Nanobody design against acetyl-coenzyme A synthetase

Target, acetyl-coenzyme A synthetase (possibly a single domain): MGRKDDVIKSSGYRIGPFEVESALLEHEAVLEAAITGVPDPIRGQIVKATIVLKAGYLPSDALKREIQNHVKRVTAPYKYPRLIDFTESLPKTASGKIRRAALR

Starting nanobody, numbered sequentially along the chain: EVQLAESGGGLVEPGGSLRLSCAASGRTISSFIMGWGRQAPGKQRELVATINTKGRTSYVDSVKGRFTISRDNAKNTVYLQMNSLKPEDTAVYYCNAFEYLGVDTYSESWGQGTQVTVSS

Backbone model:
Amino acid sequence: MGRKDDVIKSSGYRIGPFEVESALLEHEAVLEAAITGVPDPIRGQIVKATIVLKAGYLPSDALKREIQNHVKRVTAPYKYPRLIDFTESLPKTASGKIRRAALR
Amino acid sequence: EVQLAESGGGLVEPGGSLRLSCAASGRTISSFIMGWGRQAPGKQRELVATINTKGRTSYVDSVKGRFTISRDNAKNTVYLQMNSLKPEDTAVYYCNAFEYLGVDTYSESWGQGTQVTVSS
Repeated sequence: MGRKDDVIKSSGYRIGPFEVESALLEHEAVLEAAITGVPDPIRGQIVKATIVLKAGYLPSDALKREIQNHVKRVTAPYKYPRLIDFTESLPKTASGKIRRAALR
Repeated sequence: EVQLAESGGGLVEPGGSLRLSCAASGRTISSFIMGWGRQAPGKQRELVATINTKGRTSYVDSVKGRFTISRDNAKNTVYLQMNSLKPEDTAVYYCNAFEYLGVDTYSESWGQGTQVTVSS
């Protein structure tokens, strides 16, 4: 679940984290995903994805590129996550919501 | 560091069965995603079966219904039961151990391999 007020501003574009998270979840390898904006000296911010993979998929640079290409195809070329981190689990609050501040 | 030693390979007729074993040492396997990969001559190594820390399995289509991966954490061992073997299953089979160490930080180990040959 993404928050609407967490718009990522990258190279003059406004990128909604929820749209990118939704695109990530369409990929066959992705179990969970969280999108955050991280500072970038050229673009202002860039899109970072923190991803938990489904059983049967292991982290690799090739898989990162496949996921990035998927997001470009289903959204727009400027919306893809320029940074991807794979992790075993996402940090969550007691209510089960993703703690995005822990991912920055 | 985890060390992996495969055994159980051999020559078998089409339609036959083999059971591969992977004995782990140096570390317990309870925190590892375990798997079996195979490499046929002239081809890239491919993972064919995995089993995660909670016992959930995954298989490539070419082996579904014929191969079964299992783990015995108490014996620190992973198995691959291979039934209905075909000539195209001929390959060196490698045990794989994968562990998350942190965000975007992992370790991966492969064994030395055991040859499986399916021929008439």

All structures and binding effects described here are computed predictions for the interface, not measurements.

1. The first design makes Asn52→Pro/Asp104→Asn. The binder's Asn52, in CDR2, only grazes target Ala55. Its Asp104, in CDR3, forms a salt bridge with target Lys64, rests against the like-charged Asp85 and hydrogen-bonds to the backbone of Phe86. The pair is predicted to impair binding severely, and no reliable bound structure emerges. Asparagine gives up the salt bridge and proline may distort CDR2, so either could be responsible.

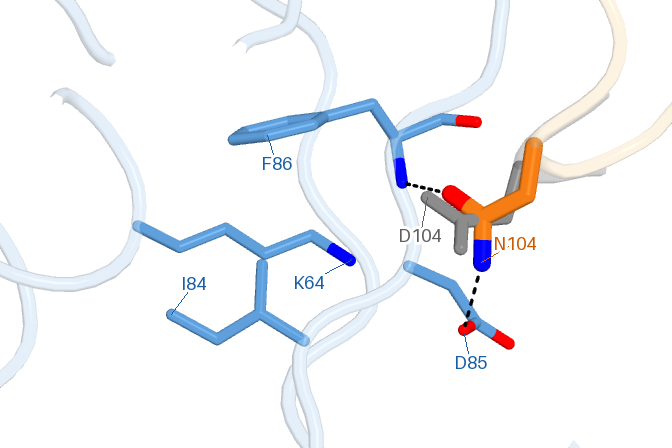
Asp104→Asn beside target Lys64, Ile84, Asp85 and Phe86, with the old side chain gray, the new one orange and target residues blue. These views use one predicted model apiece and draw its polar contacts as dashes; the text counts only contacts that most of the models share.

2. Phe98→His changes a CDR3 residue that lies against Leu58 and Pro59 in a target loop. Predicted binding is greatly impaired, and the model cannot place the nanobody with confidence. Histidine keeps a flat ring but is much more polar, which probably suits these two nonpolar side chains poorly.

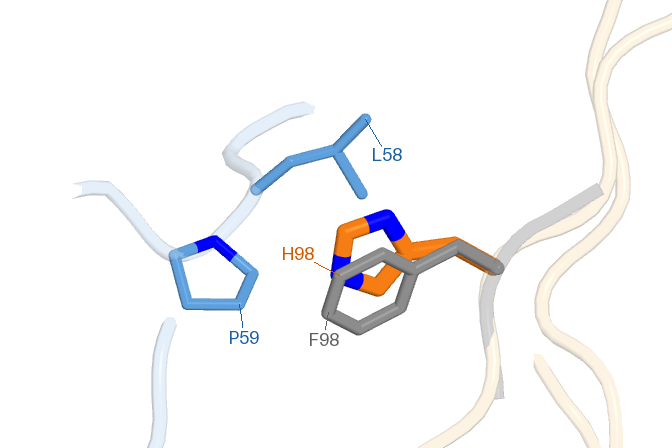
Phe98→His with target Leu58 and Pro59.

3. Phe98→Trp/Tyr106→Trp enlarges two CDR3 rings. Both original residues contact target Pro59, and Phe98 also contacts Leu58. The design is predicted to impair binding. Trp98 keeps Leu58 but loses Pro59, while Trp106 spreads over Pro59, Ser60 and Phe86. The wider reach brings no net benefit, perhaps because two bulky rings crowd each other around the proline.

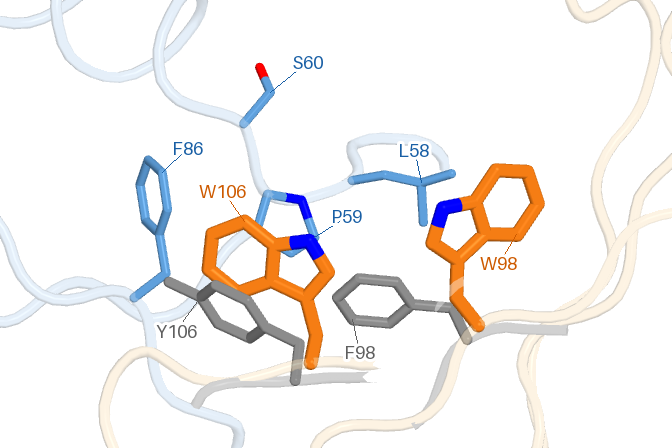
Phe98→Trp/Tyr106→Trp with target Leu58, Pro59, Ser60 and Phe86.

4. Asn96→Trp/Tyr100→Asp alters CDR3 at a residue that just brushes target Leu58 and at a tyrosine that covers target Pro59, Phe86, Thr87 and Glu88. A large impairment is predicted, with no dependable pose. Aspartate would remove the ring and bring a negative charge near Glu88, although the bulk of Trp96 may also contribute.

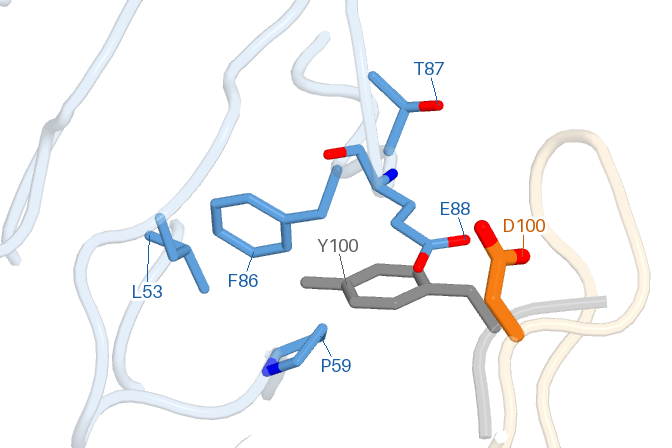
Tyr100→Asp, laid onto the parent's pose, with target Pro59, Phe86, Thr87 and Glu88.

5. Tyr100→Trp/Tyr106→Ile replaces the two binder tyrosines that meet target Pro59, the first of which also reaches Phe86, Thr87 and Glu88. These mutations are predicted to impair binding sharply. The complex is too uncertain for contacts to be assigned. Tryptophan may not fit the space that Tyr100 fills, and isoleucine offers the proline no aromatic face.

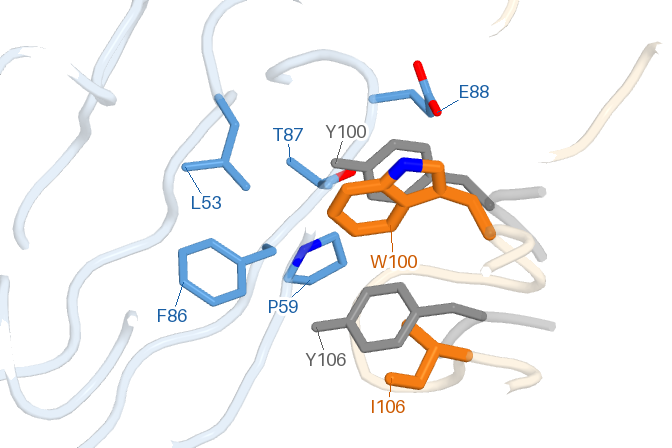
Tyr100→Trp/Tyr106→Ile with target Leu53, Pro59, Phe86, Thr87 and Glu88.

6. Tyr100→Leu/Val103→Ile changes the same broadly contacting tyrosine, along with a CDR3 valine that sits against Asp85 on a target strand. Binding is predicted to be heavily impaired, again without a trustworthy pose. The extra methyl group at 103 is a modest change, so the likelier cause is that leucine cannot span the surface from Pro59 to Glu88 as the tyrosine does.

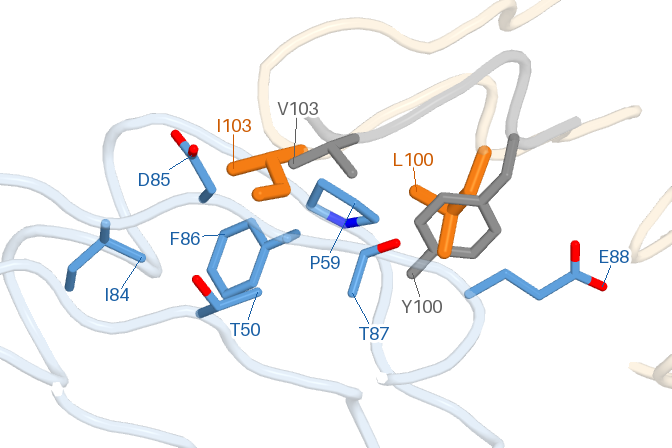
Tyr100→Leu/Val103→Ile, superimposed on the parent's pose, with target Pro59, Asp85, Phe86, Thr87 and Glu88.

7. Gly102→Val/Asp104→Lys replaces a CDR3 glycine in marginal contact with target Phe86 and reverses the charge that pairs with target Lys64. The prediction is a severe impairment, and no convincing complex forms. Lysine could favor the nearby Asp85 but would be repelled by Lys64. Valine may also restrict a bend in the loop that glycine allows.

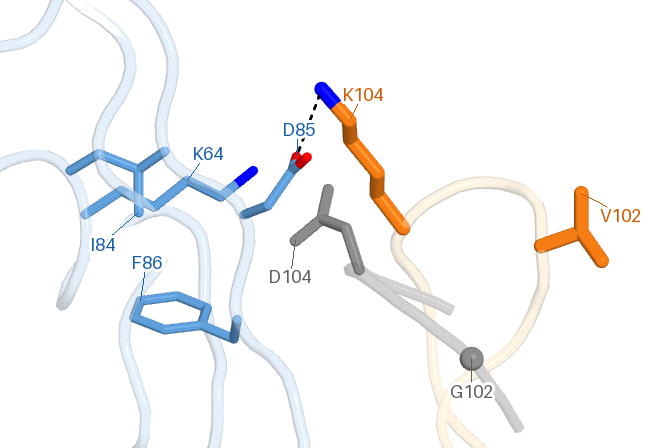
Gly102→Val/Asp104→Lys with target Lys64, Ile84, Asp85 and Phe86.

8. Phe98→Tyr adds a hydroxyl to the binder ring that contacts target Leu58 and Pro59. This single mutation is predicted to impair binding greatly, leaving the pose unresolved. Together with the histidine result, it suggests that the site tolerates polar groups poorly, though the added length could matter too.

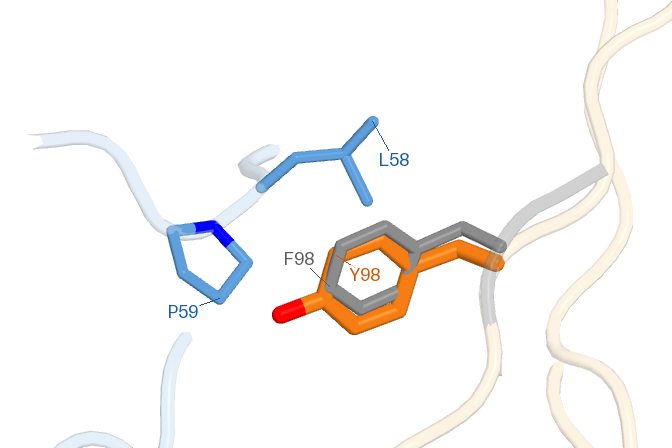
Phe98→Tyr with target Leu58 and Pro59.

9. Ser58→Gly removes a CDR2 side chain that makes only glancing contact with target Ala55 and Gly56. It is predicted to improve binding, and this design becomes the parent sequence. The glycine itself still hardly touches the target, but the binder's Thr50 now rests against Gly56 and hydrogen-bonds to its backbone. Removing the serine side chain probably lets this face of the nanobody settle closer to the target loop.

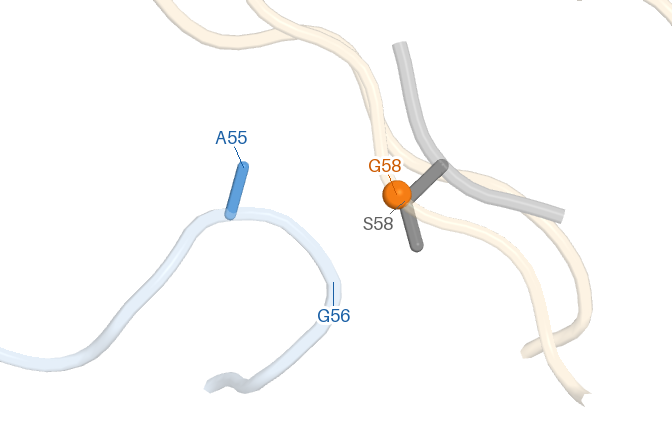
Ser58→Gly with target Ala55 and Gly56.

10. Asp104→Thr/Glu108→Asn removes two negative charges from CDR3. Asp104 engages target Lys64, Asp85 and the Phe86 backbone, whereas Glu108 only skims target Leu58. Relative to the new parent sequence, predicted binding is strongly impaired and no pose can be trusted. Loss of the salt bridge is a plausible cause, though the two mutations are not separated.

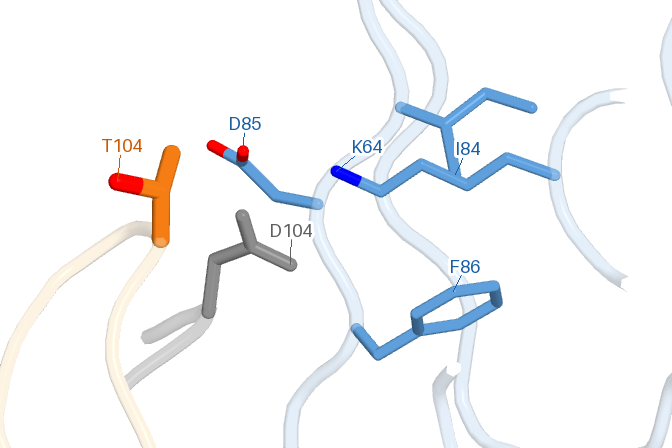
Asp104→Thr with target Lys64, Ile84, Asp85 and Phe86.

11. Thr50→Arg/Gly58→Leu enlarges two CDR2 residues: the threonine that hydrogen-bonds to target Gly56 and the glycine that grazes Ala55 and Gly56. The combination is predicted to impair binding by a wide margin. Arg50 keeps the hydrogen bond and contacts both Gly56 and target Leu58, and the new binder leucine meets Gly56. However, framework Leu47 loses its contact with target Leu58, suggesting that the added bulk pushes the framework away from the loop.

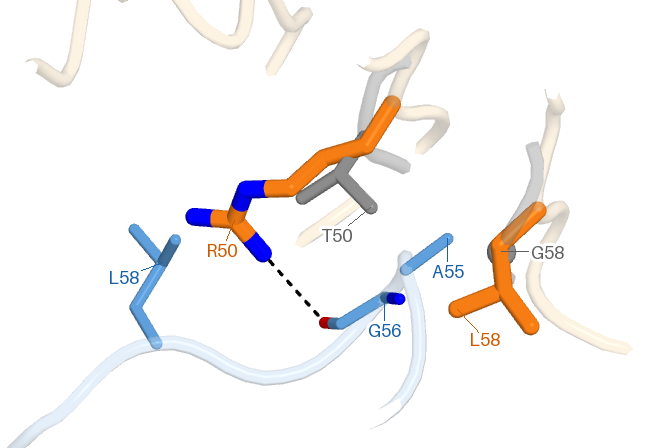
Thr50→Arg/Gly58→Leu with target Ala55, Gly56 and Leu58.

12. Phe98→Leu/Val103→Ile makes two nonpolar exchanges in CDR3. In the parent sequence, Phe98 contacts target Leu58 and Pro59, and Val103 contacts target Asp85 and Thr87. The design is predicted to improve binding and is carried forward as the parent sequence. Leu98 touches only Pro59, the binder's Thr50 gains a contact with target Leu58, and Ile103 keeps both of the valine's partners. A smaller nonpolar residue at 98 may let the target loop sit more snugly, and isoleucine may cover the strand better, but neither mutation is tested alone.

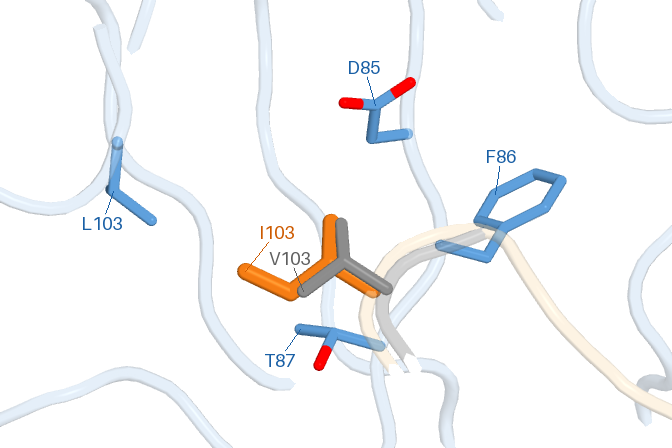
Val103→Ile with target Asp85, Phe86, Thr87 and Leu103.

13. Asp104→Glu lengthens by one methylene the binder side chain that pairs with target Lys64 and lies beside Asp85 and Phe86. Impaired binding is predicted. Glutamate retains the salt bridge, the contact with Asp85 and the hydrogen bonds to the Phe86 backbone, so the contacts do not explain the loss. The shorter, less flexible aspartate may simply hold this geometry at lower cost.

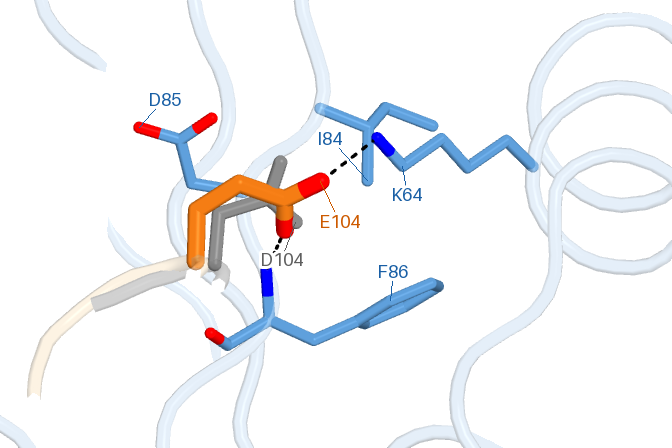
Asp104→Glu with target Lys64, Ile84, Asp85 and Phe86.

14. Arg56→Ile/Tyr106→Ile replaces a CDR2 arginine, by now only lightly touching target Ala55, and the CDR3 tyrosine on target Pro59. The mutations are predicted to impair binding. Each isoleucine keeps its predecessor's contact, leaving no obvious cause. Aromatic rings often stack well on proline, so losing the tyrosine may matter, but so may losing the arginine.

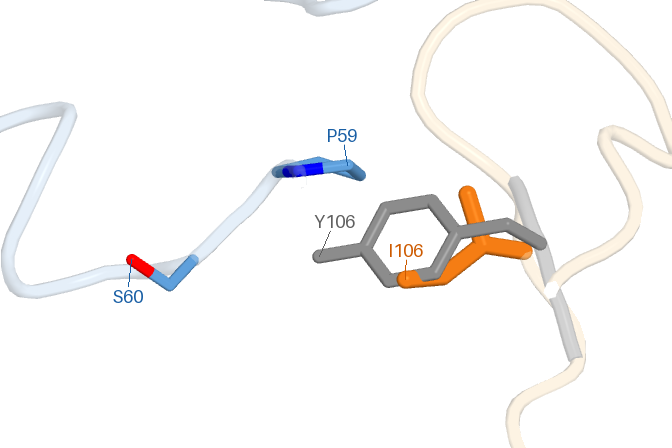
Tyr106→Ile with target Pro59 and Ser60.

15. Gly58→Tyr/Ile103→His puts rings in place of the CDR2 glycine near target Ala55 and Gly56 and the CDR3 isoleucine on target Asp85 and Thr87. Predicted binding is badly impaired, and the model finds no well-defined complex. Tyrosine probably obstructs the close approach that glycine permits, consistent with serine and leucine at 58. Histidine may also fit the strand less well than a branched aliphatic side chain.

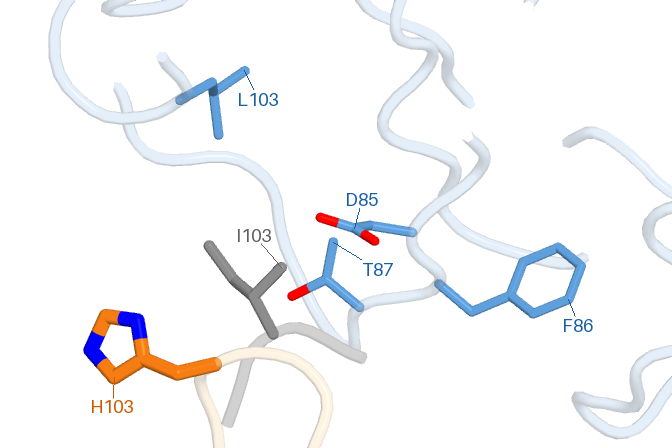
Ile103→His, laid onto the parent's pose, with target Asp85, Phe86, Thr87 and Leu103.

16. Ile103→Gln/Asp104→Trp changes adjacent CDR3 residues that together contact target Asp85, Phe86, Thr87 and Lys64. The pair is predicted to impair binding severely and yields no credible pose. Glutamine makes position 103 polar, while tryptophan removes the salt bridge and may crowd the backbone pairing with Phe86.

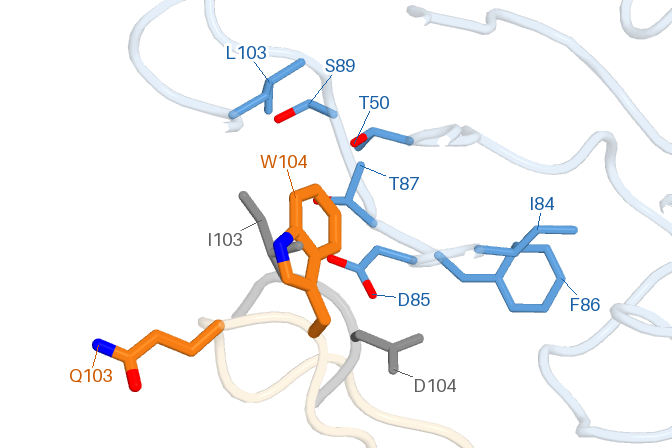
Ile103→Gln/Asp104→Trp, superimposed on the parent's pose, with target Ile84, Asp85, Phe86 and Thr87.

The best sequence is design 12, which carries Ser58→Gly/Phe98→Leu/Val103→Ile. It is predicted to improve binding greatly over the starting nanobody, and its modelled interface is moderately confident.

Final sequence: EVQLAESGGGLVEPGGSLRLSCAASGRTISSFIMGWGRQAPGKQRELVATINTKGRTGYVDSVKGRFTISRDNAKNTVYLQMNSLKPEDTAVYYCNALEYLGIDTYSESWGQGTQVTVSS

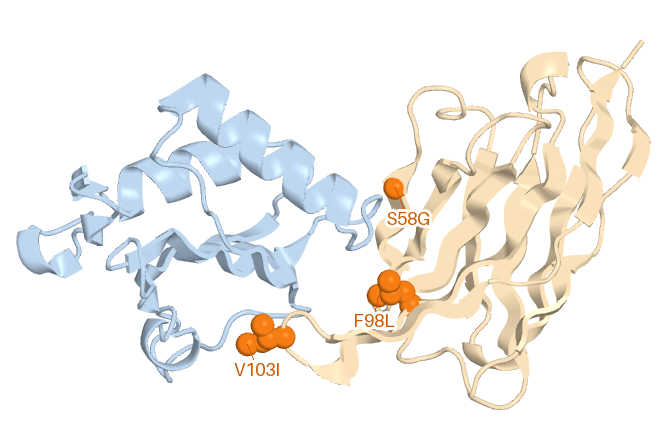
The whole final complex, with the target pale blue, the binder pale orange and the side chains that differ from the start as orange spheres.

The predictions favor a binder that engages two neighboring target features, the loop from Gly56 to Pro59 and the stretch from Asp85 to Glu88. Along that stretch, they favor Asp104, which pairs with target Lys64 and bonds to the Phe86 backbone, next to a branched nonpolar residue such as Ile103 on Asp85 and Thr87. Tyr100 links both features, and Leu98 and Tyr106 join it around target Pro59. On the CDR2 side, the preference is for compact residues: Gly58 leaves room for Thr50 to bond to target Gly56, while Thr50 and framework Leu47 contact target Leu58.

The predictions disfavor polar rings at binder position 98, bulk at 50 and 58, polar residues at 103, and replacement of Asp104, even by glutamate. Every design that replaces Tyr100 or Tyr106 also fares worse. Apart from the single mutations at 58, 98 and 104, these preferences rest on paired changes and are correspondingly less certain.